The target is a bacterial OB-fold domain-containing protein from Actinobacillus.

Target sequence: MKKVLVLTTLLSLSATSVANFEGPAAQQGGFSGEGTKTPPTSVAQALEAWDDAPVKLTGYITKQIDHDEFYFKDASGEIKIEVEDHAWNGQNVTPKDKITIEGKVDKNDWGKSSIDVYSIKK

Starting minibinder sequence: SNAEMVRLLRRTLAEKETALRMLETFEELYTLEGSPEALRRARSLREVIAGLRKKIAKKRKALAKYEAAAAIDAANQ

A model of the two together, with the target as the first chain:
Amino acid sequence: MKKVLVLTTLLSLSATSVANFEGPAAQQGGFSGEGTKTPPTSVAQALEAWDDAPVKLTGYITKQIDHDEFYFKDASGEIKIEVEDHAWNGQNVTPKDKITIEGKVDKNDWGKSSIDVYSIKK
Amino acid sequence: SNAEMVRLLRRTLAEKETALRMLETFEELYTLEGSPEALRRARSLREVIAGLRKKIAKKRKALAKYEAAAAIDAANQ
Repeated sequence: MKKVLVLTTLLSLSATSVANFEGPAAQQGGFSGEGTKTPPTSVAQALEAWDDAPVKLTGYITKQIDHDEFYFKDASGEIKIEVEDHAWNGQNVTPKDKITIEGKVDKNDWGKSSIDVYSIKK
Repeated sequence: SNAEMVRLLRRTLAEKETALRMLETFEELYTLEGSPEALRRARSLREVIAGLRKKIAKKRKALAKYEAAAAIDAANQ
């Protein structure tokens, strides 16, 4: 399942437009067994992860979309992030700054995953 | 500039509001279908809808703040 790059897109029939249906029972991350999914450590993994999956990624903010939305990039790809005001913690971040973000995956963006960021460290 | 942030916020708000209307439509269709599976899907969509409404409300407040600041900038130019 996870090796297939699956874009969550609108499909022609109504029931199939919910791309994360059939989501695994392990989506919760509360079970710690052999089948437990590993939290994402890259943008590519975050794009394929389950809703609310915890993430800790290192990379760069490359573009501001609006007040609190940005693009974040690492070697594996680019993902939209939404940054809580307190996550900046008084830091000035430029596109040249390599940062580590902590947050959770948000899969309700109509075919694209994003990350809700609550912590940034330079 | 404040004026540029207004334009950016209006664009992202419009995109989110369009997504919200689509999600509300799907939720309504599942509720009308009424099978046990459809009702489970409708409940999941209500959580997504609630979260998106909160994000939209936060951006509307930000937009109002930047609109006021941009109006002050325009009056001072």

All structures and binding outcomes here are computed predictions, not laboratory measurements.

## Variant 1: R41I and E47K

What do R41I and E47K, both in binder helix 2, do to the starting design? They make it a poorer predicted binder. Neither original residue has a steady target contact, and the variant cannot be placed reliably, so contacts do not explain the loss. The start remains the parent sequence, the best design so far.

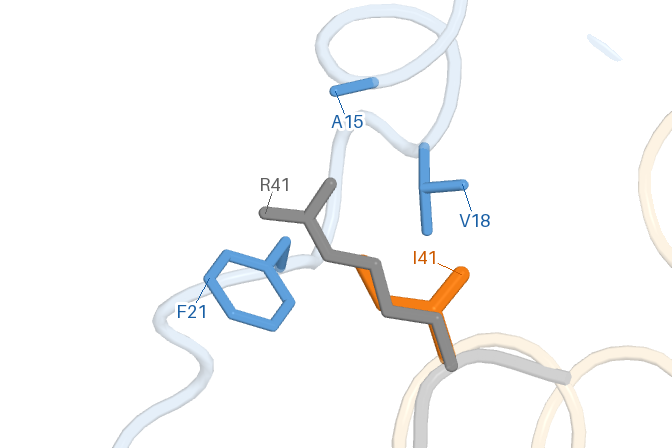
R41I overlaid on the earlier pose near target A15, V18 and F21, with the old side chain gray, the new one orange and target residues blue. Each close-up shows one of several predicted models, with close polar atoms joined by dashes; some don't hold up in repeat predictions, and the text doesn't count them.

## Variant 2: L9K and K16R

How does helix 1 respond to L9K with K16R? The predicted loss is large, and both changes are dropped. In the parent sequence, L9 rests against target D66 and H67, while K16 forms a salt bridge with target E69. The variant has no dependable pose, and either change could be responsible.

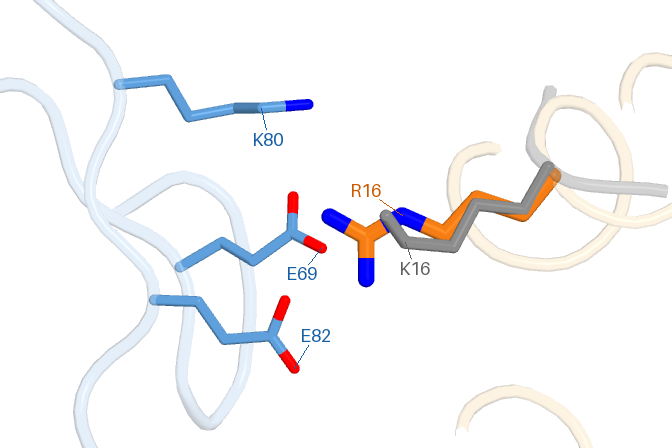
K16R overlaid on the earlier pose, with target E69, K80 and E82.

## Variant 3: E47K and V48M

What if E47K is paired with its helix 2 neighbor V48M? This variant comes out ahead in the prediction and becomes the parent sequence. Binder K47 gains a salt bridge to target D51, and M48 touches target N108 as valine did. Elsewhere, binder F26 and L29 pick up target L11 and L7, respectively. Reversing the charge near an aspartate plausibly helps, though neither change is tested alone.

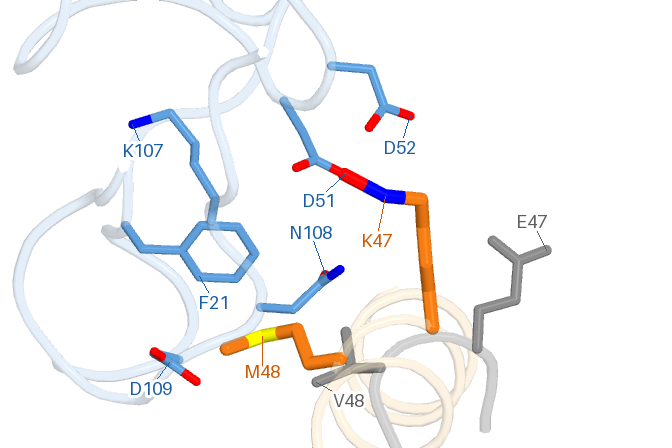
V48M and E47K with target D51, D52, N108 and nearby residues.

## Variant 4: E33D

Does shortening an acidic side chain in helix 1, E33D, matter? Predicted binding is about the same, and E33 stays. Neither residue contacts the target steadily. Binder F26 loses target L11 and W110, and binder L29 loses target L7, which suggests that these contacts count for little in this pose.

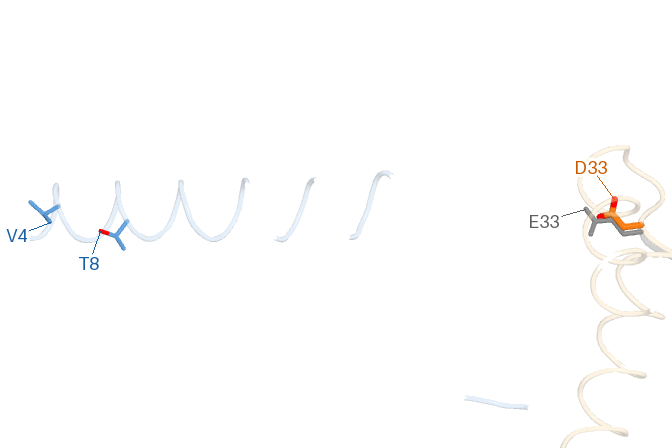
E33D with target V4 and T8.

## Variant 5: L29E and S44E

What follows from adding a glutamate to each helix, L29E and S44E? The result is a far poorer predicted binder and is set aside. Binder L29 lay against target L7, while binder S44 had no steady partner. Extra negative charge may suit this acidic site badly, but the variant's pose is too uncertain to show it.

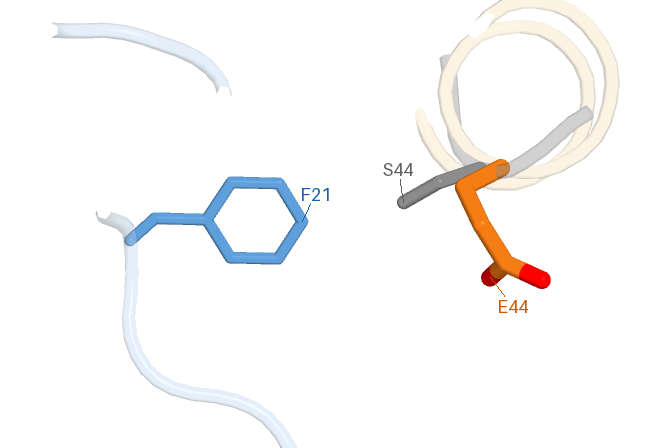
S44E overlaid on the earlier pose, with target F21.

## Variant 6: R11G

How does removing a helix 1 side chain with R11G turn out? It brings a predicted gain and joins the parent sequence. Neither arginine nor glycine holds a target contact here. The pose shifts, and binder F26 and L29 leave target L11 and L7. Glycine usually destabilizes a helix, and the contacts do not explain this result.

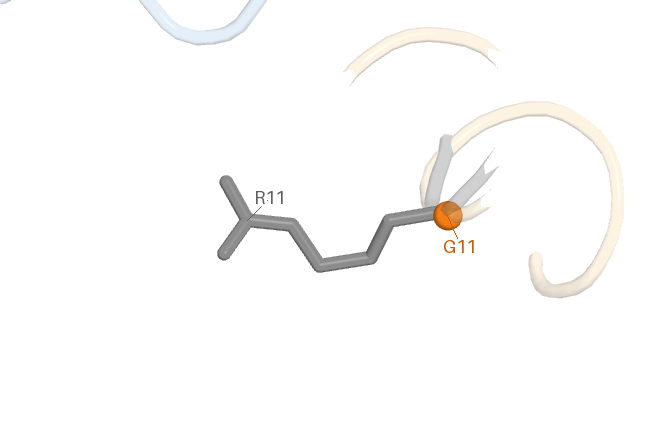
R11G, with the old binder overlaid on the new pose and no target residue close enough to draw.

## Variant 7: L9I and M48G

What happens with L9I in helix 1 and M48G in helix 2? The variant is predicted to bind more tightly, and both changes are kept. Binder I9 retains leucine's packing against target D66 and H67, whereas G48 gives up target N108. The pose shifts again, and binder T12 now reaches target E69. The N108 contact therefore seems dispensable, though the gain cannot be assigned to either change.

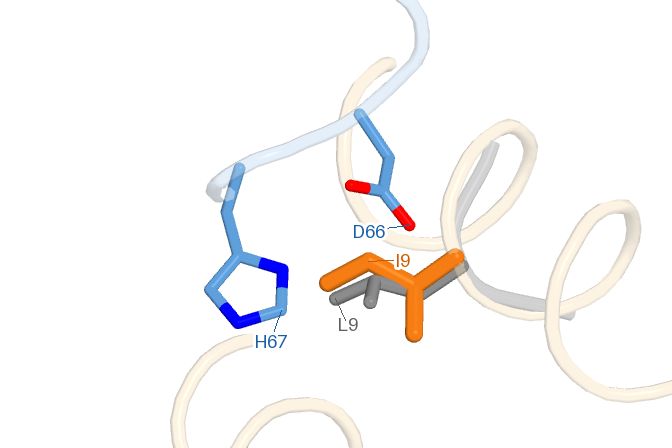
L9I with target D66 and H67, the old binder overlaid on the new pose.

## Variant 8: T12Y and K16N

Where do T12Y and K16N, a turn apart on helix 1, leave the design? It comes out far behind in the prediction, so the parent sequence stands. Binder T12 hydrogen-bonded to target D66, and binder K16 bridged target E69 and E82. No reliable pose emerges. Tyrosine may be too bulky for threonine's place, and neutral asparagine cannot form lysine's salt bridges.

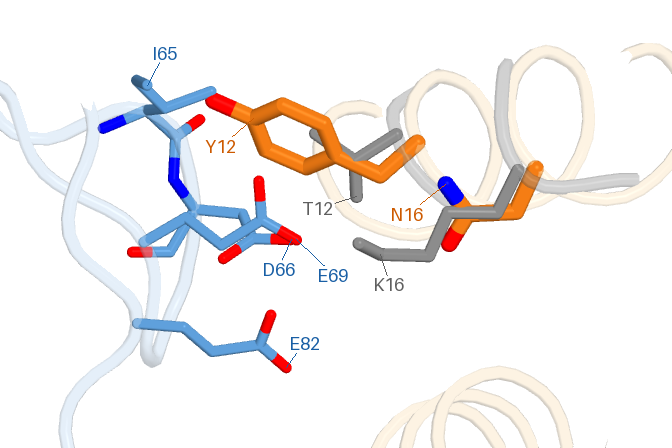
T12Y and K16N overlaid on the earlier pose, with target I65, D66, E69 and E82.

## Variant 9: L8A and R41K

What is the effect of L8A in helix 1 with R41K in helix 2? The prediction is essentially level, and neither is adopted. Alanine still touches target D66, as leucine did, while lysine loses arginine's contact with target A25. Neither larger side chain appears essential.

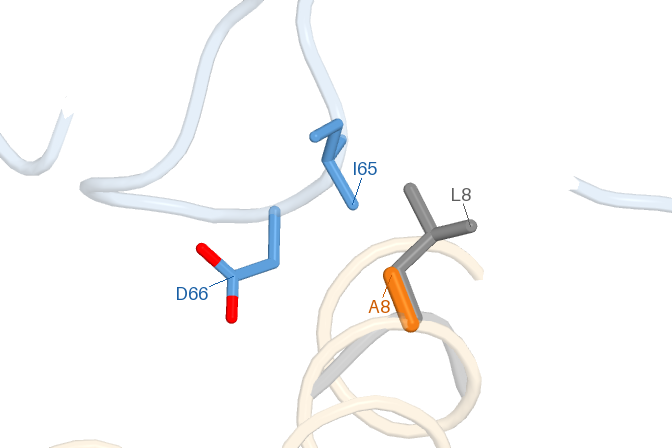
L8A with target I65 and D66, the old binder overlaid on the new pose.

## Variant 10: F26V

Does trading a ring for a small branched side chain, F26V in helix 1, make a difference? Predicted binding hardly moves, and F26 stays. Phenylalanine in the parent sequence meets target F21, P24 and W110. Valine keeps only W110 in a shifted pose, and binder T12 loses target E69. A smaller hydrophobic group apparently suffices.

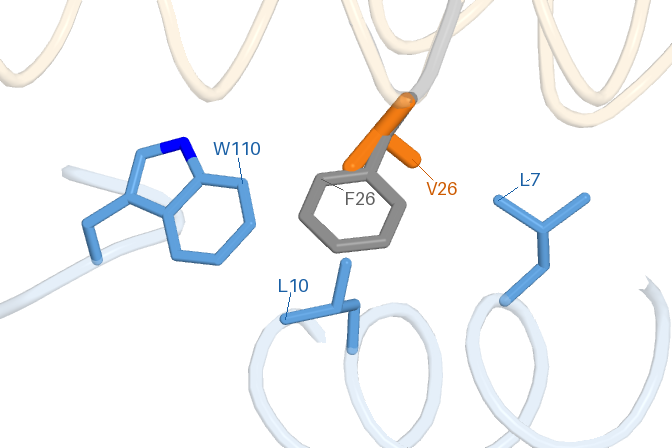
F26V with target L7, L10 and W110, the old binder overlaid on the new pose.

## Variant 11: F26W and K59R

What about enlarging one residue on each helix, with F26W and K59R? The pair is predicted to bind much more weakly and is discarded. Binder W26 keeps none of phenylalanine's target contacts. Binder R59 preserves lysine's salt bridges to target D66, D68 and E69 and adds E82, but binder K16 loses its own bridge to E82.

Binder I9 and T12 also lose some packing, although binder S44, L52 and K58 gain contacts. Tryptophan may fit poorly, or arginine may compete with K16. Either way, new contacts along helix 2 do not seem to repay the losses along helix 1.

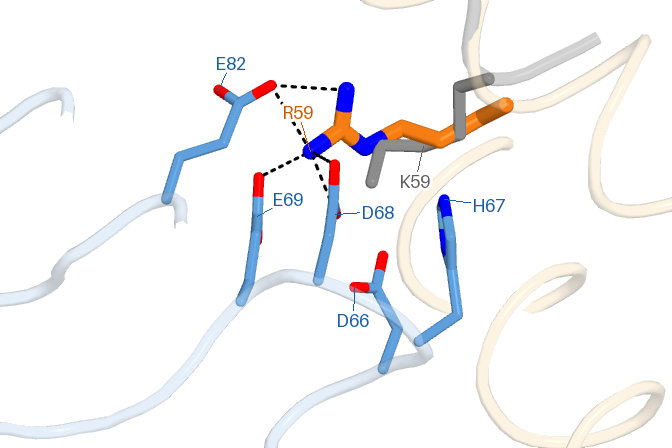
K59R with target D66, H67, D68, E69 and E82.

## Variant 12: K16Y and Y66F

How do K16Y in helix 1 and Y66F in helix 2 fare? They give a predicted loss and are not kept. Binder Y16 hydrogen-bonds to target E69 in place of lysine's salt bridges, while binder F66 still lies against target H67. As the pose shifts, helix 2 gains contacts, but binder M5, I9 and T12 stop packing against target D66. The missing charge is a plausible cause, though it is not isolated here.

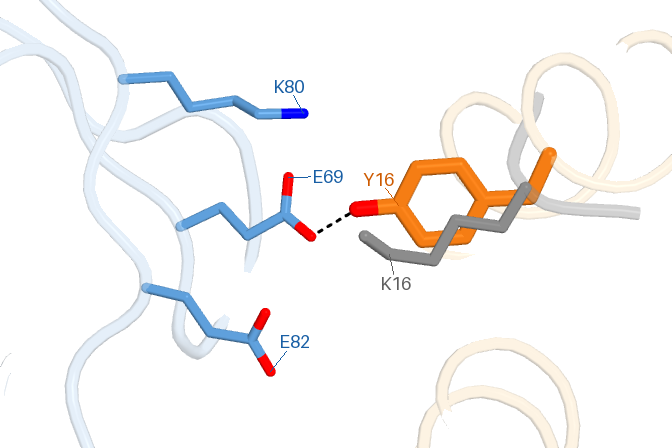
K16Y with target E69, K80 and E82.

## Variant 13: Y30E

What does Y30E in helix 1 do? It roughly ties with the parent sequence in the prediction, and Y30 is retained. Tyrosine touches target G23 and hydrogen-bonds to its backbone, whereas glutamate finds no steady partner. That bond may be minor, or offset by a new contact between binder A19 and target W110.

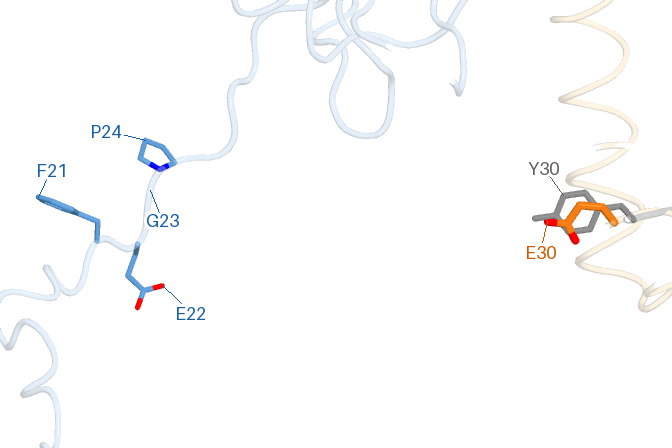
Y30E with target F21, E22, G23 and P24.

## Variant 14: K16S

What comes of K16S alone in helix 1? It produces a large predicted loss, so lysine stays. The variant cannot be placed with confidence, but short, neutral serine cannot replace the salt bridges to target E69 and E82. This single change suggests that binder K16 matters despite the like charge of target K80 nearby, and it agrees with the predicted losses in variants carrying arginine, asparagine or tyrosine there.

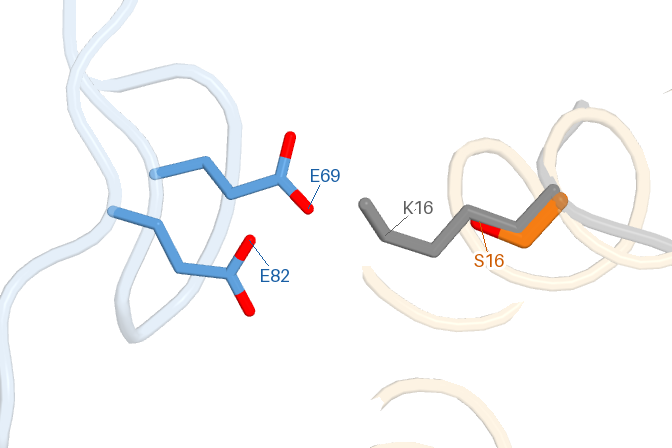
K16S overlaid on the earlier pose, with target E69 and E82.

## Variant 15: K55H and Y66T

How does helix 2 take K55H with Y66T? The variant is a much poorer predicted binder, and the parent sequence is unchanged. Binder K55 formed salt bridges with target E82, D106 and D116, which the shorter, mostly neutral histidine only grazes. Binder T66 loses tyrosine's contact with target H67. In the shifted pose, binder A19 gains target W110 as F26 loses it, and binder T12 leaves target E69. The lost bridges probably matter, but both changes may contribute.

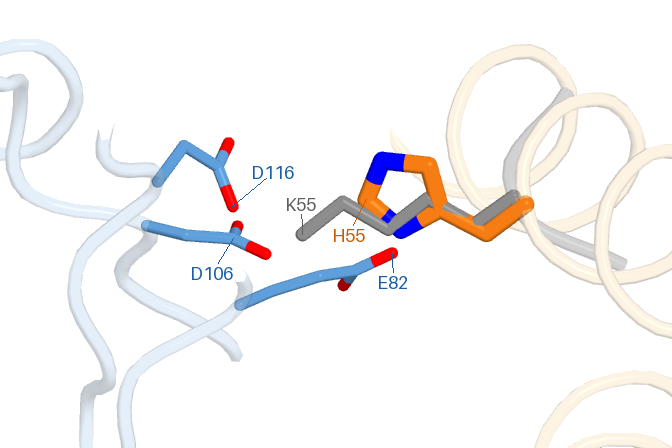
K55H with target E82, D106 and D116.

## Variant 16: R41K

What does R41K in helix 2 do by itself? Predicted binding is much the same, and R41 remains. As in variant 9, lysine gives up arginine's contact with target A25, which therefore appears to contribute little.

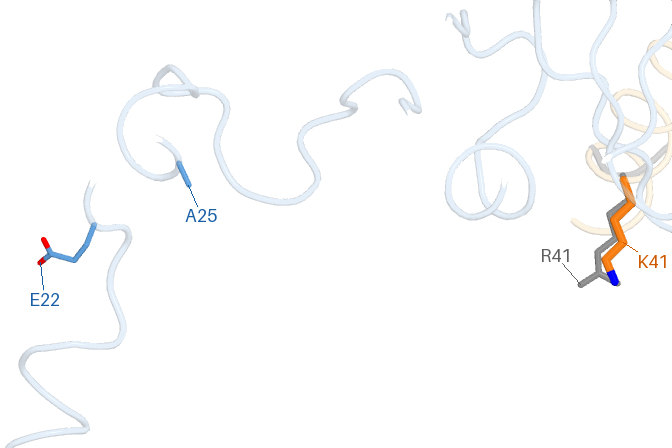
R41K with target E22 and A25.

## What the target wants

The best design is variant 7, a far better predicted binder than the start, with a confidently modelled interface. Relative to the start, it carries L9I, R11G, E47K and V48G.

Final sequence: SNAEMVRLIRGTLAEKETALRMLETFEELYTLEGSPEALRRARSLRKGIAGLRKKIAKKRKALAKYEAAAAIDAANQ

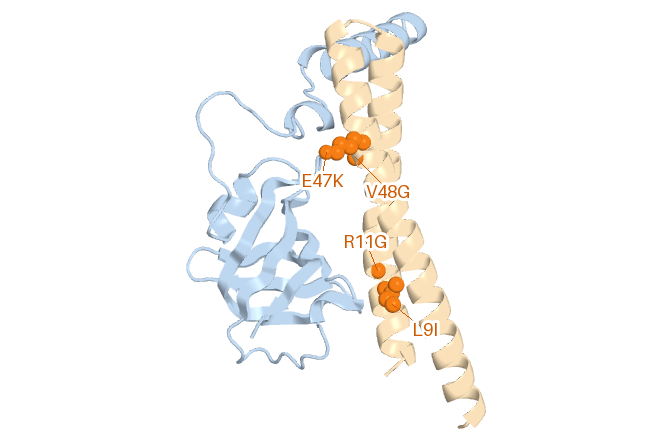
The final complex, with the target pale blue, the binder pale orange and side chains that differ from the start as orange spheres.

The predictions favor long, positively charged side chains facing the target's acidic residues. Binder K16, paired with target E69 and E82, has the clearest support. Binder K55 meets target E82, D106 and D116, binder K59 meets target D66, D68 and E69, and binder K47 meets target D51 and D52, although these lysines are tested only in paired changes.

Around these charges, the favored design sets binder M5, L8, I9 and a small, hydrogen-bonding T12 against target D66, with binder Y66 against target H67. Hydrophobic binder M22, L23 and F26 cover target W110, and valine serves about as well at position 26. Binder positions 8, 30, 33 and 41 tolerate some substitution, and 11 and 48 need no side chain.

The predictions argue against replacing binder K16. Less certainly, because the changes come in pairs, they also disfavor a charge at binder position 9, bulk at 12, tryptophan at 26 with arginine at 59, acids at 29 and 44, and shorter side chains at 55 and 66.